Nanobody design against a Rhodobacterales ASCH domain-containing protein

The starting design is a nanobody that sits across two helical stretches of an ASCH domain-containing protein from Rhodobacterales and an adjacent acidic loop. Structures and binding changes alike come from computation, not measurement. Numbering is sequential along each chain rather than by an antibody scheme.

Target: MAELKDVQARYPGAETFSFGDTPALIADLTALVRSGAKRATCTARVEVEAGQEQMPVIGRRDIALDADGRPALVIETKELVETTWADMPAHMALAEGEDDTLESWKAGHRRYYERKGIFSEDMVLIWERFEVVEEF

Starting design: EVQLVESGGGLVQAGGSLGLSCSASGLTGGRYSSGWYRQAPGKQREFVARILWNGITDYADTVKGRFTISRDNAKNTVYLQMNSLKPEDTAVYYCSSRRRYGPEYWGQGTLVTVSS

Modelled complex:
């Protein structure tokens, strides 16, 4: 069983984060990453500016926490693309592994950001592609 | 209103098999993730298995290779096939279902007792 401080010692400079914002969503999205289906994610620029999320950095290895706050995965950011919810390219949306159409991606992410109170059609999203470095 | 009802619990000898069902009503439309959890007396509820909206499955290490989760979308029913049962599998088993980005619903549970 991996302890966070031991993982942080192996990956100096790593930030911690979770895929999603509620325990149920974190569990589901983490399972998608473990399965290989999910290799991209988005971060809203307004959340980075508010200090609620970290800006991803190409080449940095970061620690994804599971629903219980324990290390689940270490990922390495490989690619960053800035876009908006309205202009999200289909291939980037599908790389997130959560949806089989762009329309489904847009509907789901609109619900997510509306629930958080930050949705707008032109909201800026930082899309990242990543690889899995270690699983726990 | 959403209702989940587990069935199939009972008494079984160690080494035996048992199939659980979770019937859902009120989960019309959309894509849902479903799962099984269990709680033994005096213990915290623990994850057993889940099946995501796209069919991907995930299992707790303690049940991997012995338990199988499946879903029949036409019947709105989720199943847990439990093989090679051990006394340590004795618990109340709960099903859950949730729409992605939506609330989580729980059944009332079904008791599984594995005798040695």
């Amino acid at each position: 069983m991996a302890e966070l401080k031991d993982v942080q010692a192996r990956y100096p400079g790593a930030e911690t984060f979770s895929f999603g914002d509620t325990p149920a969503l974190i569990a589901d999205l983490t399972a998608l990453v473990r399965s290989g289906a999910k290799r991209a994610t988005c971060t809203a620029r307004v959340e980075v500016e508010a200090g609620q999320e970290q800006m991803p950095v190409i080449g940095r290895r970061d620690i994804a926490l599971d629903a219980d706050g324990r290390p689940a995965l270490v990922i390495e950011t490989k690619e960053l693309v800035e876009t908006t919810w309205a202009d999200m390219p289909a291939h980037m949306a599908l790389a997130e592994g959560e949806d089989d159409t762009l329309e489904s991606w847009k509907a789901g992410h609109r619900r997510y950001y509306e629930r958080k109170g930050i949705f707008s059609e032109d909201m800026v999203l930082i899309w990242e592609r990543f690889e899995v470095v270690e699983e726990f | 209103e959403v209702q989940l009802v587990e069935s199939g619990g009972g008494l079984v000898q160690a080494g035996g098999s048992l199939g659980l069902s979770c019937s859902a009503s009120g989960l019309t439309g959309g894509r849902y993730s479903s799962g099984w959890y269990r709680q033994a007396p005096g213990k915290q509820r623990e994850f057993v298995a889940r099946i995501l909206w796209n069919g991907i499955t995930d299992y707790a290490d303690t049940v991997k290779g012995r338990f199988t989760i499946s879903r029949d979308n036409a019947k709105n029913t989720v199943y847990l096939q439990m093989n090679s049962l051990k006394p340590e599998d004795t618990a109340v088993y709960y099903c859950s279902s949730r729409r992605r980005y939506g609330p989580e619903y729980w059944g009332q549970g079904t008791l599984v007792t594995v005798s040695s």

The binder's Ser33, Arg50 and Arg98 converge on target Asp28, with CDR2 lying along the same helix. Binder Arg31 and Arg100 pair with the acidic loop, Glu98 to Asp100, while binder Tyr101 rests against target Leu25, Gly108 and Tyr112.

Trial 1 is R98M, and predicted affinity is higher. This CDR3 position gives up its salt bridge to target Asp28 but stays against Ala24, and hydrogen bonds appear from binder Arg100 and Tyr101 to target Arg111 and His109. With binder Arg50 already pairing with Asp28, an uncharged chain may suit the spot better. The edit is kept.

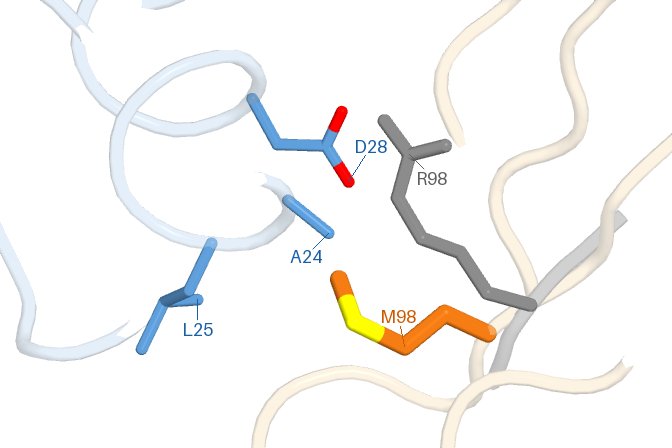
R98M beside target Ala24, Leu25 and Asp28, with the old side chain gray, the new one orange and target residues blue. Here and below, any dashes link polar atoms that lie close in one sampled model; only those that persist from model to model count as bonds in the text.

In trial 2, Y101M is expected to reduce affinity sharply. The tyrosine lies among target Leu25, Gly108, His109 and Tyr112, hydrogen bonding to Glu98 and His109. Methionine has neither ring nor hydroxyl, a plausible reason why no reliable pose emerges.

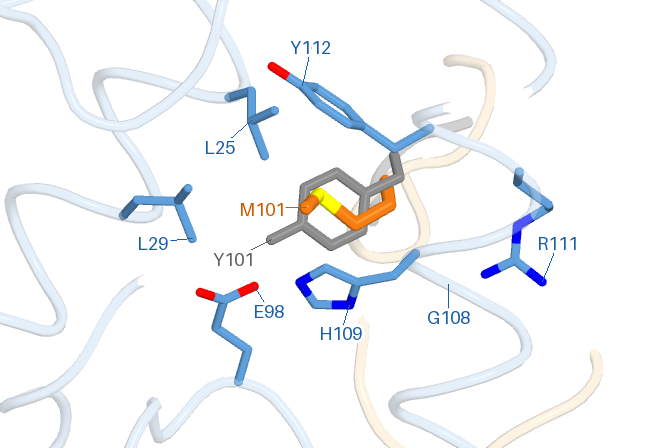
Y101M with target Leu25, Glu98, Gly108, His109 and Tyr112.

Trial 3, R50E, leaves predicted binding greatly reduced. Binder Arg50 touches target Ala27 and forms a salt bridge with Asp28. The variant cannot be placed with confidence, probably because glutamate turns that attraction into repulsion.

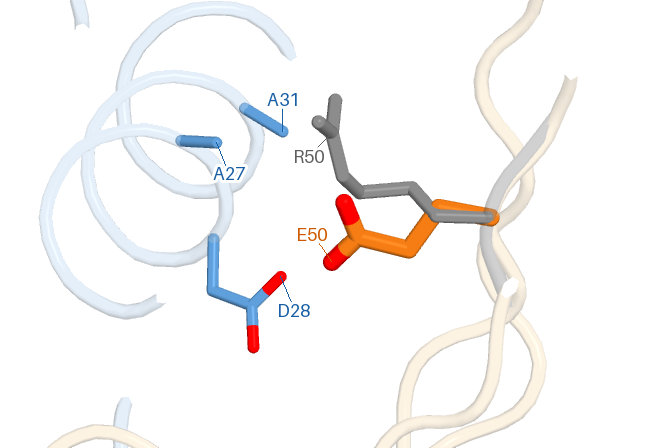
R50E laid onto the earlier design's pose, with target Ala27, Asp28 and Ala31.

With L52V in trial 4, predicted affinity is lower. The CDR2 leucine leans on target Asp28 and Leu32. Valine may be too short to fill that space, though its pose is too uncertain to tell.

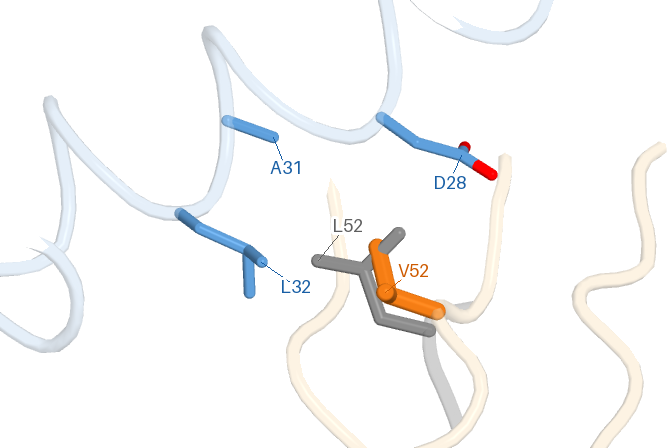
L52V near target Asp28, Ala31 and Leu32.

Trial 5 makes D58I, and predicted binding is greatly improved. The aspartate only grazes target Ala31, whereas isoleucine settles against both Ala27 and Ala31. These alanines form a nonpolar patch that likely prefers hydrocarbon to a carboxylate. Binder Tyr101 also gains packing with target Leu29 and Glu98, although binder Trp53 loses its hydrogen bond to that glutamate's backbone. Ile58 joins Met98 in the best design so far.

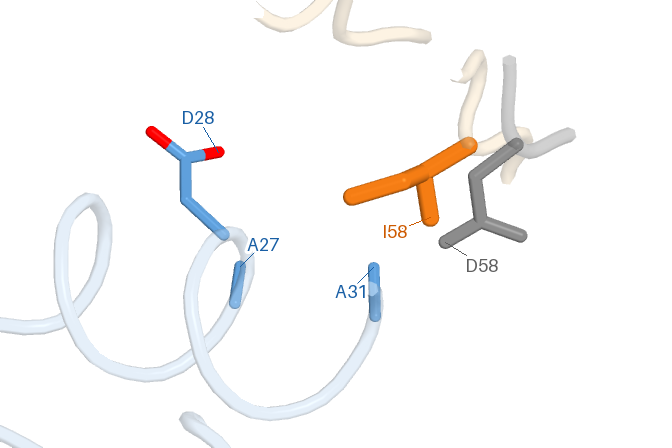
D58I with target Ala27, Asp28 and Ala31.

I56V, in trial 6, is expected to hurt. Binder Ile56 brushes target Ala31, Leu32 and Ser35, and valine no longer reaches Leu32. The Trp53 hydrogen bond returns without compensating, so even light nonpolar coverage may count here.

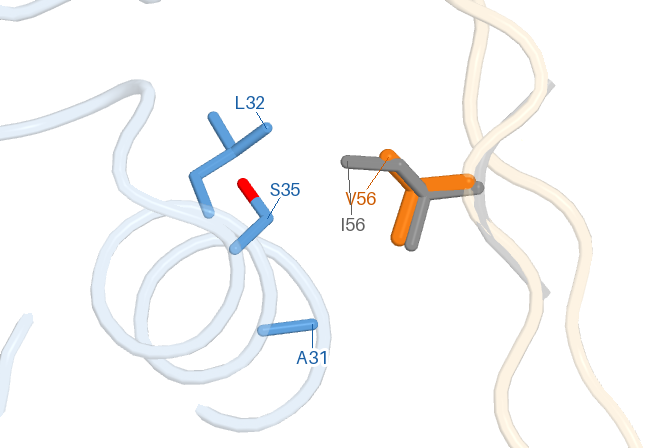
I56V beside target Ala31, Leu32 and Ser35.

Trial 7 is Y32W, with predicted binding essentially unchanged. Neither ring at this CDR1 position makes a lasting contact with the target, and a new hydrogen bond from binder Arg100 to the target Glu98 backbone brings no evident benefit. Tyr32 stays.

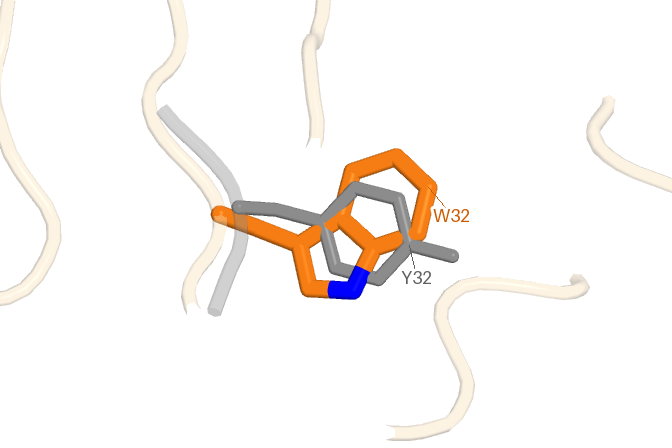
Y32W, with no target residue close enough to draw.

For R31K+R50N+I56P+R100S in trial 8, predicted affinity is far lower. No dependable pose is found. The edits remove binder Arg50's pairing with target Asp28 and Arg100's with Glu98 and Asp99, shorten the partner of target Asp100, and put proline in CDR2. Their effects cannot be separated.

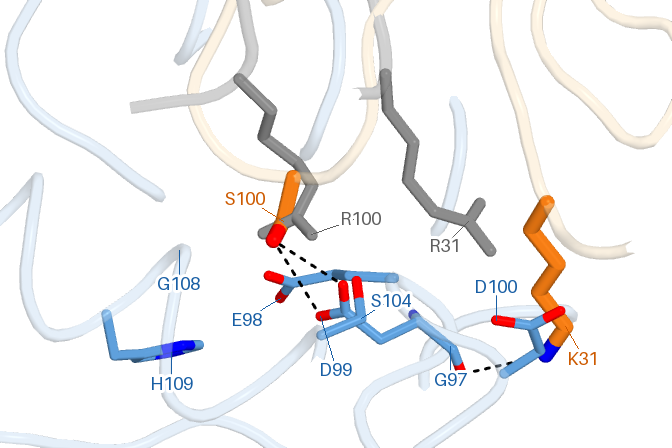
R100S and R31K with target Glu98, Asp99, Asp100 and Ser104.

Trial 9, Y101S, is expected to hurt considerably. Serine touches target Arg111 and Tyr112 but gives up the tyrosine's contacts with Leu25, Leu29, Glu98, Gly108 and His109. Neighbouring binder Arg100 also loses its salt bridge to target Asp99. Together with the methionine result, this suggests that the site needs the broad phenol group.

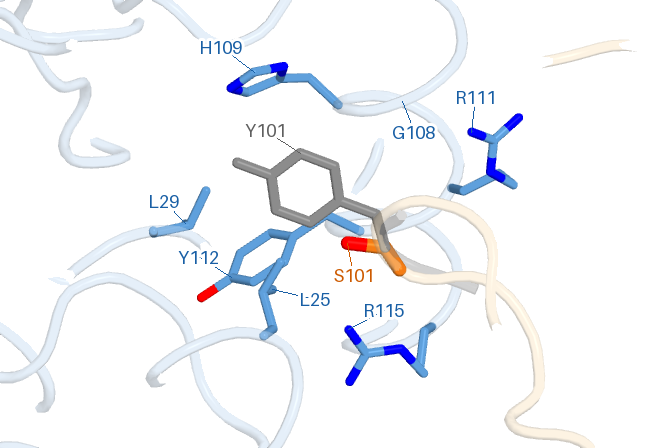
Y101S among target Leu25, Leu29, Gly108, His109, Arg111 and Tyr112.

In trial 10, I58N brings much lower predicted affinity. Asparagine loses target Ala27 and only skims Ala31, much as the original aspartate does. Since asparagine is neutral, the isoleucine's advantage probably comes from nonpolar packing more than from removing a charge.

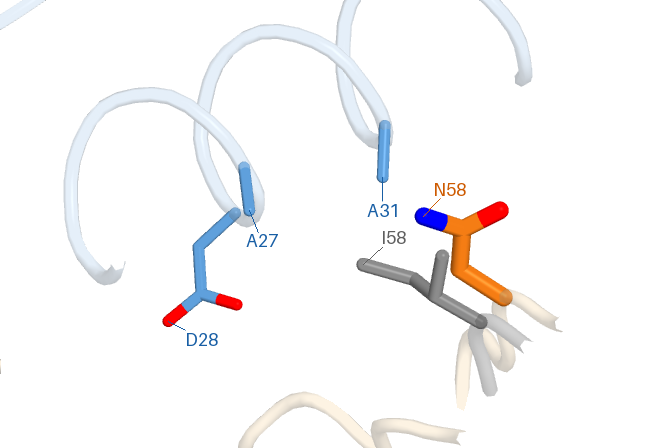
I58N with target Ala27, Asp28 and Ala31.

Trial 11 combines S33H+R50H+N54M+M98S, and predicted binding is strongly reduced. Histidines replace both binder residues that bond to target Asp28, serine removes the bulk lying on Ala24 and Leu25, and methionine replaces a residue that scarcely meets Leu32. Disruption around Asp28 is a reasonable guess, but there is no trustworthy pose and no edit is isolated.

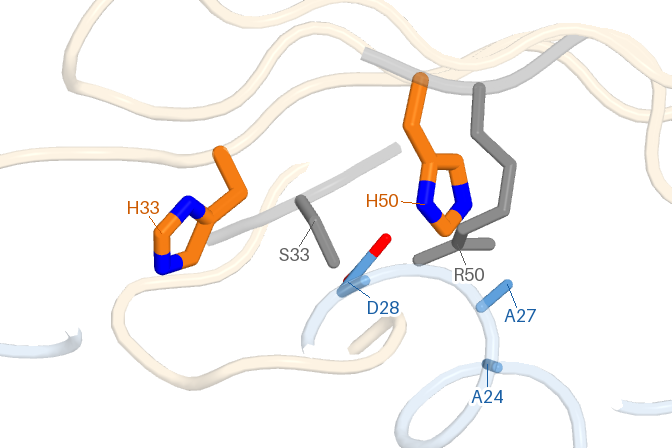
R50H and S33H near target Ala24, Ala27 and Asp28.

S33T+I58L+M98I+Y101F, in trial 12, is expected to reduce affinity substantially. Each swap is mild, yet the pose becomes uncertain. Phenylalanine cannot make the tyrosine's hydrogen bond to target Glu98, and the other edits alter the shapes facing the helix from Ala24 to Ala31. Any of these could be responsible.

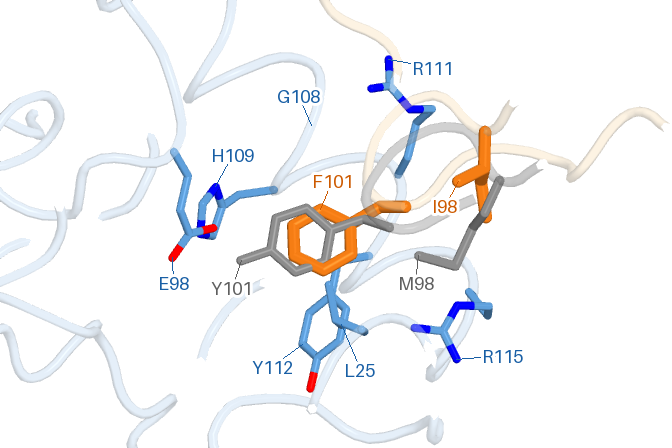
Y101F and M98I with target Leu25, Glu98, His109 and Tyr112.

Trial 13 makes G30S+Y32W+L52I+R100L, which is expected to enhance affinity. Binder positions 30 and 32 stay clear of the target, and Ile52 keeps contact with target Asp28 but not Leu32. Leu100 retains the backbone hydrogen bond to target Arg111 while giving up the salt bridges to Glu98 and Asp99. Binder Arg31 now engages that loop more fully, hydrogen bonding to the Glu98 backbone and lying against Asp99, so one arginine may be enough there. No single edit can take the credit, and all are carried forward.

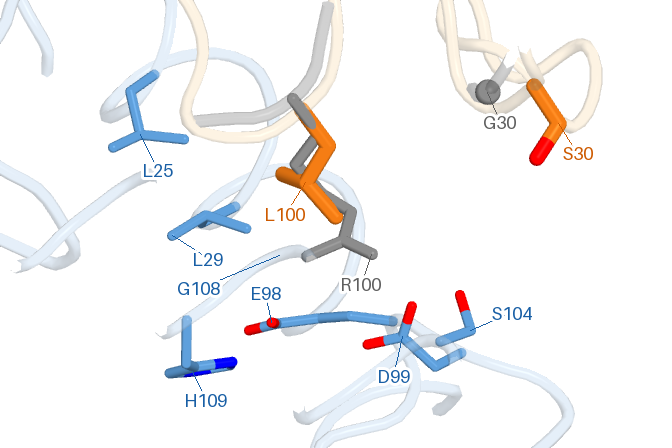
R100L and G30S with target Leu25, Glu98, Asp99 and His109.

With R31I+I58D+M98A+R99E in trial 14, predicted affinity is lower. All the edited positions lose steady contact: 31 with the target's acidic loop, 58 with Ala27 and Ala31, 98 with Ala24 and Leu25, and 99 with Arg111. Binder Trp32 now meets target Asp28, Leu29 and Leu32, which may soften the loss.

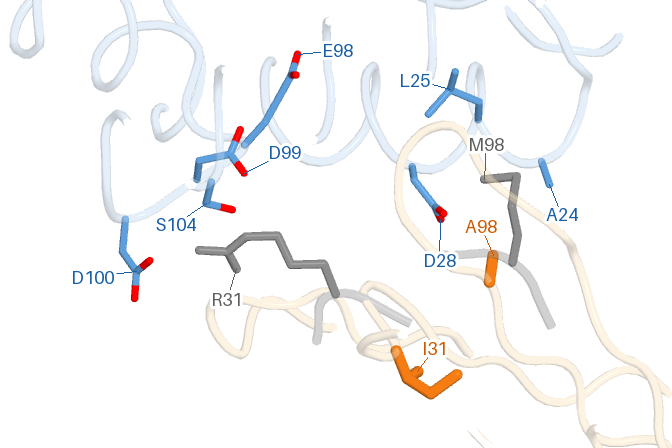
R31I and M98A with target Ala24, Leu25, Glu98, Asp99 and Asp100.

Trial 15 is S33R+I52E+I56R+I58V, and predicted binding falls steeply. Binder Arg33 forms a salt bridge with target Asp28, but Glu52 puts a negative charge beside it, and positions 56 and 58 leave the helix. The binder shifts, and its Arg31 loses hold of target Asp99. The new charge pair apparently cannot offset the combined losses.

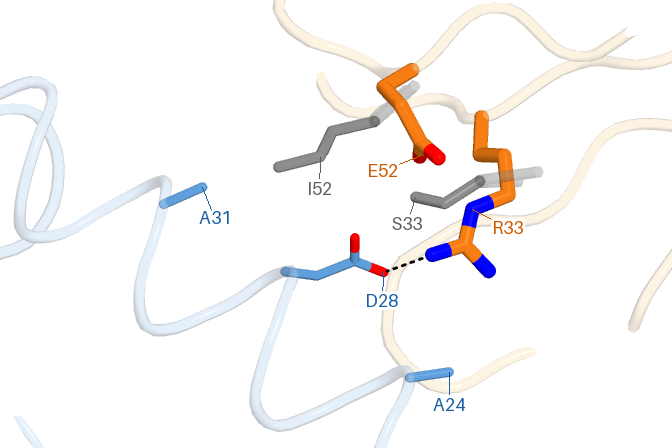
S33R and I52E near target Ala24, Asp28 and Ala31.

R99K, in trial 16, is expected to make little difference. Lysine, like arginine, lies against target Arg111 and keeps a positive charge near it, so the chemistry hardly changes. Binder Arg99 stays.

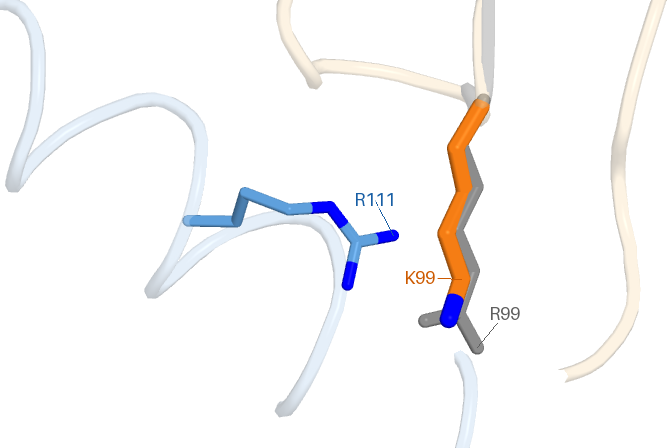
R99K beside target Arg111.

In trial 17, R50I makes predicted affinity much lower. The salt bridge to target Asp28 disappears, and isoleucine meets Pro23 and Ala27 in a shifted pose that breaks binder Arg31's contacts with Asp99. As glutamate also fares badly here, the arginine probably holds the binder in register.

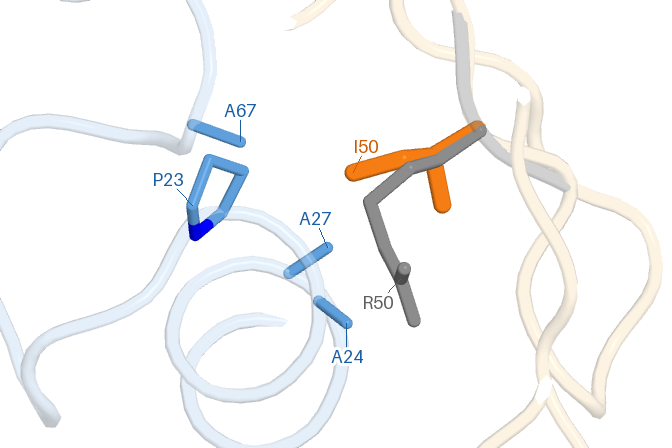
R50I with target Pro23, Ala24, Ala27 and Ala67, the old binder laid onto the new pose.

The best design overall comes from trial 13 and carries G30S+Y32W+L52I+D58I+R98M+R100L. Its interface is confidently modelled, and its predicted affinity is far higher than that of the start.

Final design: EVQLVESGGGLVQAGGSLGLSCSASGLTGSRWSSGWYRQAPGKQREFVARIIWNGITIYADTVKGRFTISRDNAKNTVYLQMNSLKPEDTAVYYCSSMRLYGPEYWGQGTLVTVSS

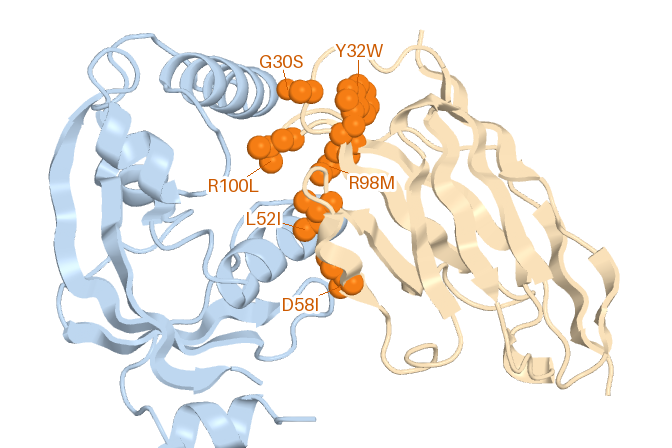
The whole final complex, target pale blue and binder pale orange, with side chains that differ from the start as orange spheres.

Against this target, the predictions favor a binder with arginine at 50 paired to target Asp28, and tyrosine at 101 filling the space between the helices while hydrogen bonding to target Glu98. They favor nonpolar side chains along the helix that bears Asp28: methionine at 98 over Ala24 and Leu25, isoleucine at 58 over Ala27 and Ala31, and leucine or isoleucine at 52. Binder Ser33 bonding to Asp28 and Arg31 facing the acidic loop complete the polar contacts, though neither is tested alone. Positions 32 and 99 tolerate similar residues, and 100 need not be charged in the final design. The predictions weigh against replacing Arg50 or Tyr101, putting aspartate or asparagine at 58, and trimming 52 or 56 to valine.